Q: What surface does this minibinder cover on its target, PTS sugar transporter subunit IIA?

Target sequence: MTISKVISEDCIILNLKVHSKEEVIKKLSERLIKKGAVVDKDRFIQDIYKRENMGPTFAGDYLAMPHGHSHCVVNPAIAIARTTDEISWDNNKNLVRLIILLAIPKDLKREIDIEILKNVTASLGNIRLIKDLLHASTKEEILKHIYSTAK

Starting binder: MDAFDRYLKALVDSVRENDPDAELHRLAGELARASRAGDVRRSVRLVLAIENAYERALARRAA

A: The binder's first and third helices cover target strand residues His67 and His69, the loop around Ala59, and the helices bearing Arg51 and Lys118. All structures and outcomes here are computational estimates, with no measurement behind them. Each candidate is compared with the parent, the best design so far.

Q: What does A3N do in the first helix?

A: It ranks better and is carried forward. Binder Ala3 simply rests against target Ala59. Asn3 keeps that contact and hydrogen-bonds to Asp61 and the backbone of Ala59 and Gly60, so its amide seems well matched to this loop's polar groups.

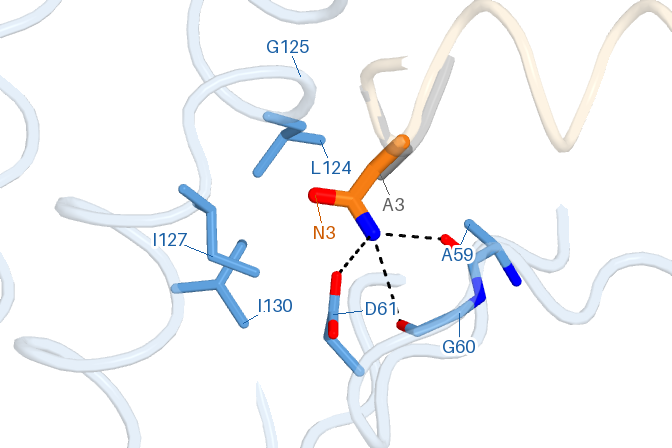
A3N near target Ala59, Gly60 and Asp61, with the old side chain gray, the new one orange and target residues blue. Each close-up shows one of several predicted models, with close polar atoms joined by dashes; a bond that most other predictions lack is treated as absent in the text.

Q: And R41E, in the third helix?

A: It ranks about level, so the parent stays. Binder Arg41 forms salt bridges with target Glu111 and Glu115 but sits near the positive Lys118. Glu41 pairs with Lys118 instead and touches Ile114, plausibly an even trade on a patch of mixed charge.

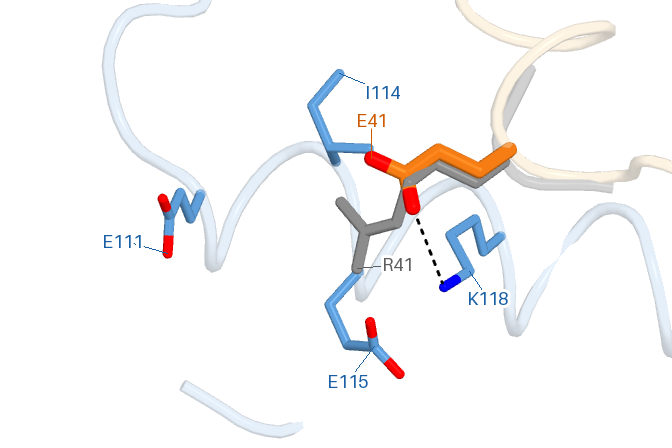
R41E beside target Glu111, Ile114, Glu115 and Lys118.

Q: How does Y7R fare?

A: It is predicted to bind far worse. In the first helix, Tyr7 hydrogen-bonds to target Arg51 and lies against Thr57 and Met65. The candidate cannot be placed reliably, but losing the ring and bringing positive charge near Arg51 are possible causes.

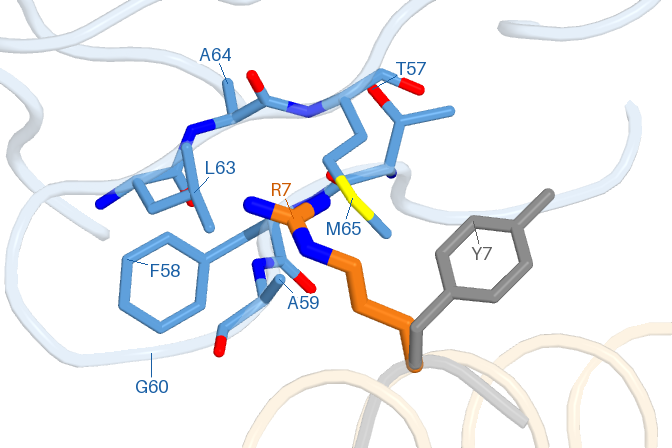
Y7R laid onto the parent's pose, near target Thr57, Ala59 and Met65.

Q: What about R41A?

A: The ranking hardly moves, and Arg41 stays. Alanine gives up the salt bridges and just touches target Lys118, while binder Ala10, Leu11 and Tyr54 gain contacts elsewhere. Those bridges appear dispensable, or at least replaceable.

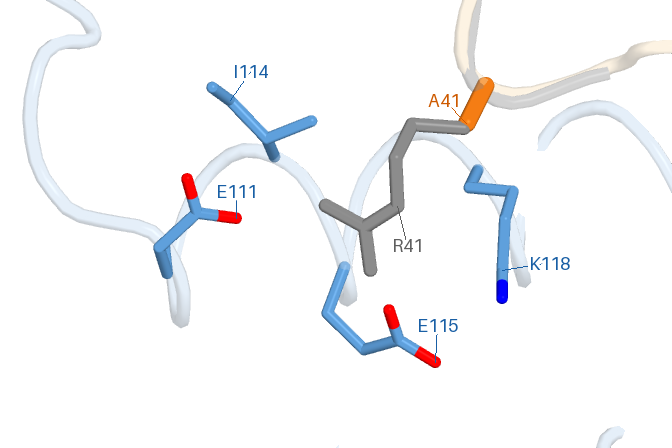
R41A beside target Glu111, Glu115 and Lys118.

Q: What happens with Y7E?

A: This candidate scores far below the parent. No dependable bound arrangement emerges to show what replaces the tyrosine's contacts with target Arg51, Thr57 and Met65. Since both charges fare badly, loss of the aromatic side chain is a likelier explanation than charge repulsion.

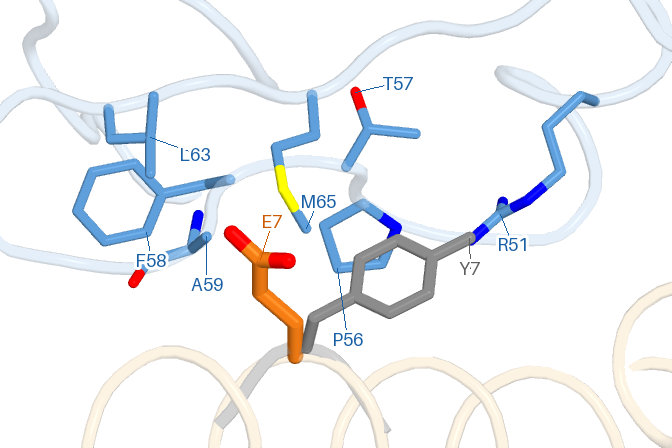
Y7E superimposed on the parent's pose, near target Arg51, Thr57 and Met65.

Q: And the pair D2N/A10G?

A: Together they rank better, giving a new parent. Asn2, in the binder's opening loop, touches target Gly125 as aspartate did. Gly10, in the first helix, only grazes target Pro56, as alanine did. Binder Asn3 gains contact with target Leu63, but the contacts explain little, and neither substitution can be credited alone.

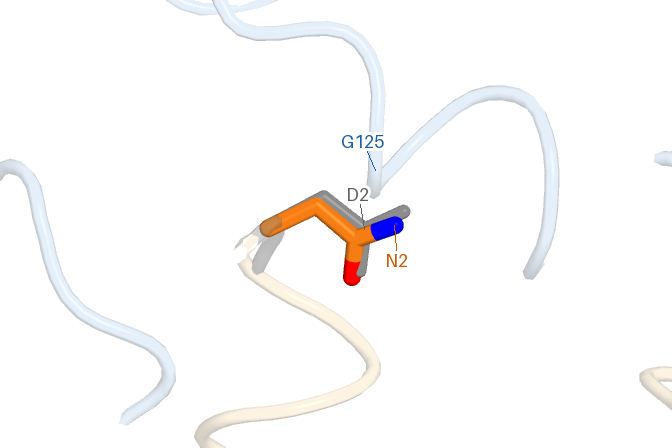
D2N beside target Gly125.

Q: What does N3L do?

A: It ranks worse, so Asn3 stays. Leucine reaches target Ile127 and Ile130 and makes a backbone hydrogen bond with Gly125, but loses the hydrogen bonds to Ala59, Gly60 and Asp61. Some packing on target His67 and Lys50 also goes. Nonpolar contact apparently cannot replace the amide's bonds to the loop.

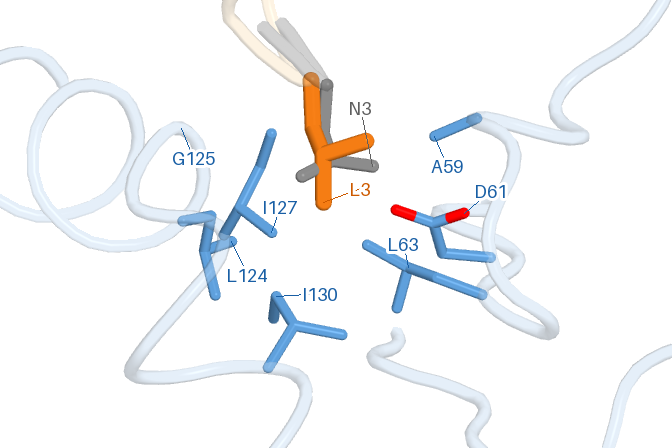
N3L among target Ala59, Asp61, Gly125, Ile127 and Ile130.

Q: How about S14W, further along that helix?

A: Predicted binding is essentially unchanged, and the parent stands. Serine hydrogen-bonds to the backbone of target Met54, whereas tryptophan lies against Met54 and Gly55. The added packing may offset the lost bond.

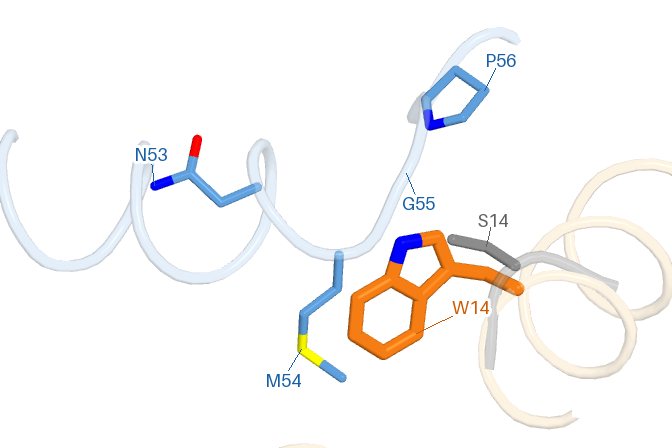
S14W beside target Met54 and Gly55.

Q: What comes of V44H?

A: It ranks far worse. Val44, in the third helix, nestles against target Leu117 and Thr121, while the histidine candidate has no trustworthy placement. A polar ring may be a poor match for this largely nonpolar spot.

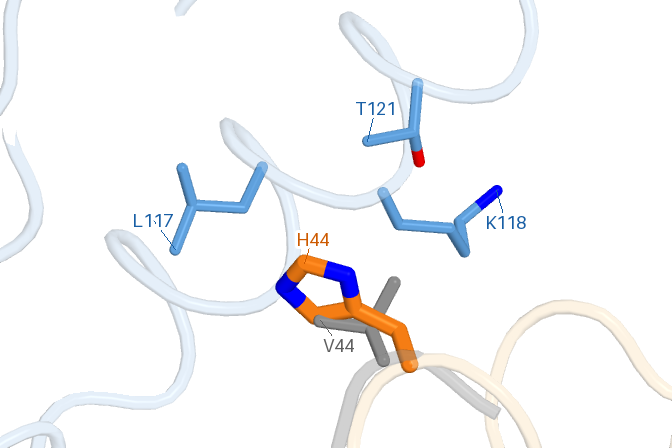
V44H near target Leu117, Lys118 and Thr121.

Q: And R6A?

A: It scores below the parent. Arg6, in the first helix, leans on target Ala59, which alanine scarcely reaches. Length probably matters, and charge may too, since Arg6 pairs with target Asp61 in some of the models.

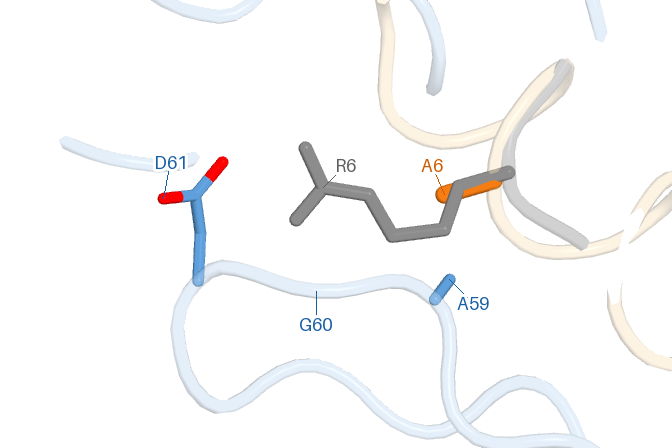
R6A beside target Ala59, Gly60 and Asp61.

Q: What is the effect of E55Q?

A: The candidate is predicted to bind worse. Glu55, in the third helix, forms salt bridges with target Lys50 and Lys106, while neutral glutamine merely brushes Lys50. Attraction to the lysines seems to outweigh any repulsion from the target's nearby Asp47.

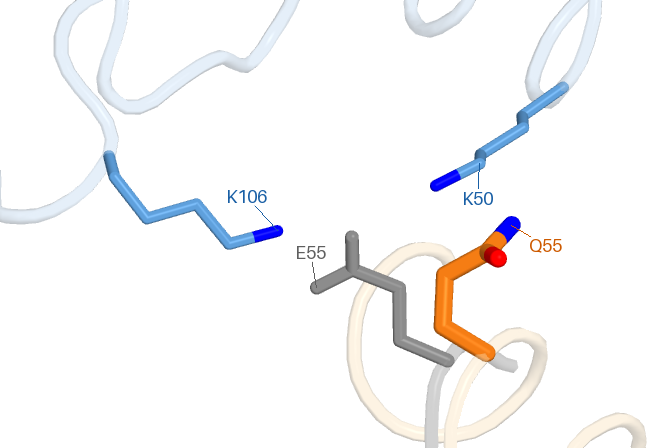
E55Q with target Lys50 and Lys106.

Q: How does R41E fare on the current parent?

A: This time it ranks better and is kept. Again the salt bridges to target Glu111 and Glu115 give way to one with Lys118, though Glu41 sits near the like-charged Glu115. The parent now carries D2N/A10G, but the contacts do not explain why a similar trade ranks differently.

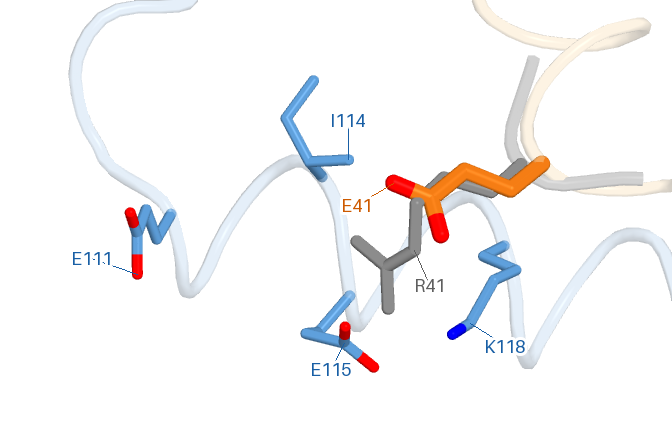
R41E among target Glu111, Glu115 and Lys118.

Q: What about E51D, also in the third helix?

A: It scores far above the parent and replaces it. Binder Glu51 forms a salt bridge with target Arg51 and hydrogen-bonds to His67 and His69. Asp51 loses the bridge but keeps the bonds and packs against both histidines. Binder Tyr7 now hydrogen-bonds to His67 instead of packing on it, while Leu11 meets target Arg51 and Ile50 meets target Met54. The shorter acid may let both helices settle more snugly.

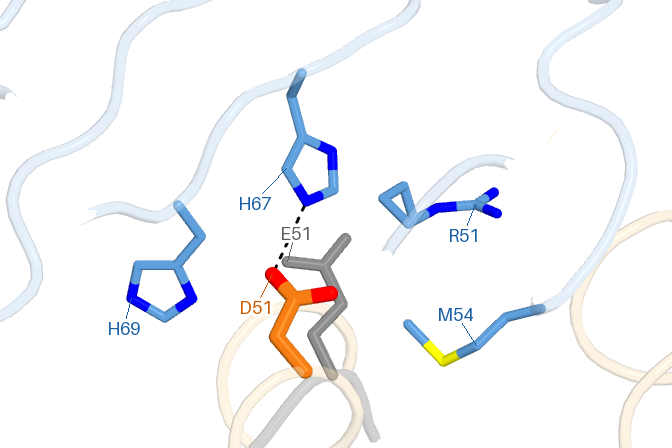
E51D with target Arg51, Met54, His67 and His69.

Q: And V40A?

A: The two rank about equally, so Val40 stays. Either side chain touches target Lys118 from the third helix, suggesting that valine's extra bulk adds little.

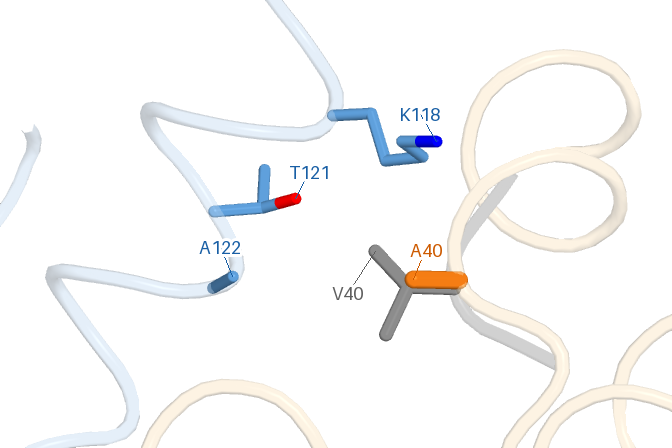
V40A near target Lys118, Thr121 and Ala122.

Q: What does L48R do?

A: Predicted binding is far worse. Leu48, in the third helix, sits against target His69 and Ile104. Arginine hydrogen-bonds to His69 and the Lys106 backbone but leaves Ile104, and binder Ser14 and Val40 lose their contacts. Despite the new bonds, this site appears to prefer a nonpolar side chain.

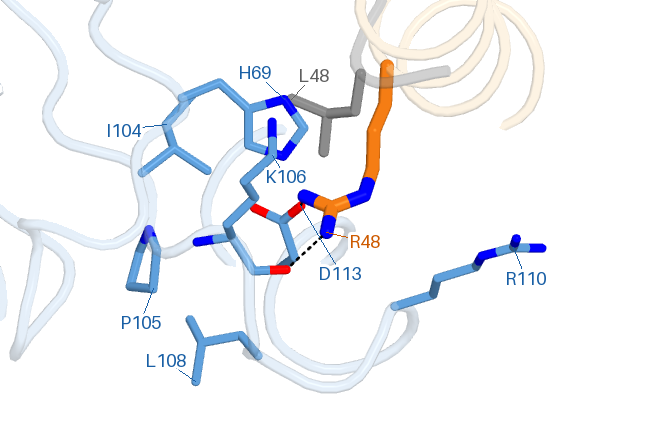
L48R beside target His69, Ile104 and Lys106.

Q: How does V44W compare?

A: It roughly ties with the parent, which stays. Valine here touches target Thr121. Tryptophan reaches Met65, Leu102 and Leu117 and hydrogen-bonds to Thr121 and the Leu117 backbone, while binder Asn2, Asn3 and Glu41 each lose some packing. Gains and losses may cancel, and size alone is unlikely to explain the histidine result.

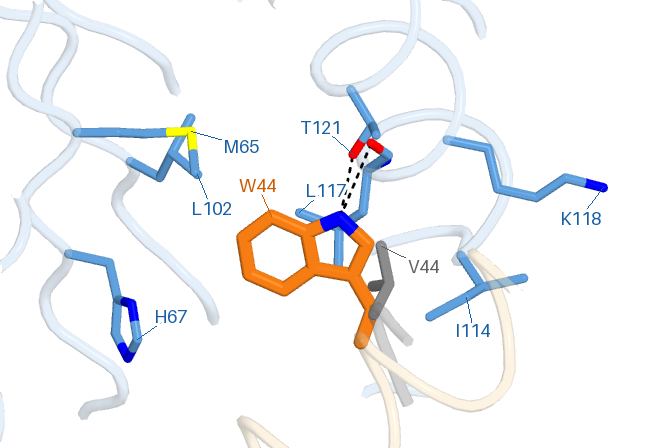
V44W among target Met65, Leu102, Leu117 and Thr121.

Q: And E41Q?

A: It scores much the same, so Glu41 remains. Both side chains lie against target Ile114 and Lys118, and glutamine turns a like-charge approach to Glu111 into a hydrogen bond. Negative charge does not seem essential here.

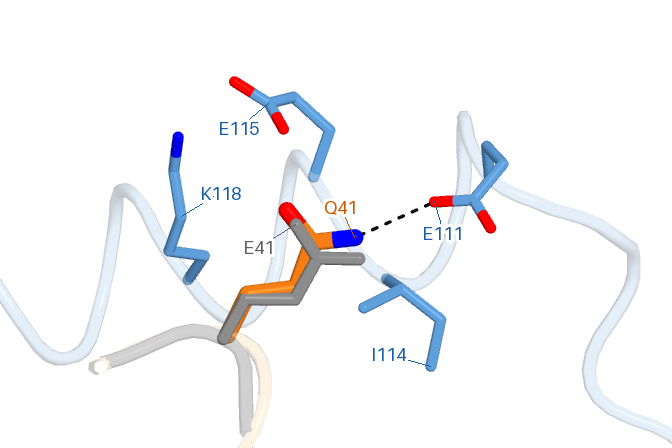
E41Q beside target Glu111, Ile114 and Lys118.

Q: Which design ranks best overall?

A: The one carrying D2N/A3N/A10G/R41E/E51D. It is predicted to bind far better than the start, with a confidently modelled interface.

Its sequence: MNNFDRYLKGLVDSVRENDPDAELHRLAGELARASRAGDVERSVRLVLAIDNAYERALARRAA

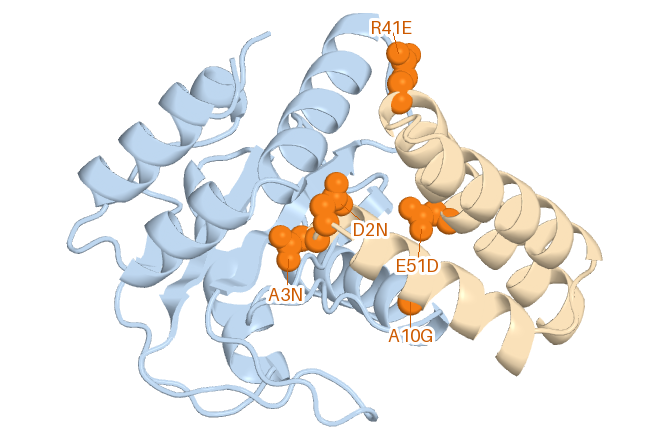
The final complex, with the target pale blue, the binder pale orange and side chains that differ from the start as orange spheres.

Q: What does this target want from a binder?

A: The predictions favor a short acid at binder position 51 against target His67 and His69, tyrosine at 7 near target Arg51 and Met65, and leucine at 48 on target Ile104. They also favor asparagine at 3 and arginine at 6 along the target's Ala59 loop, and an acid at 55 for target Lys50 and Lys106. Binder position 44 accepts valine or tryptophan, while 14, 40 and 41 tolerate the substitutions tried, with glutamate at 41 helping in one background. Asn2 and Gly10 are supported only as a pair.

The predictions weigh most heavily against a charge at binder position 7, histidine at 44 and arginine at 48. They also disfavor leucine at 3, alanine at 6 and neutralizing the acid at 55.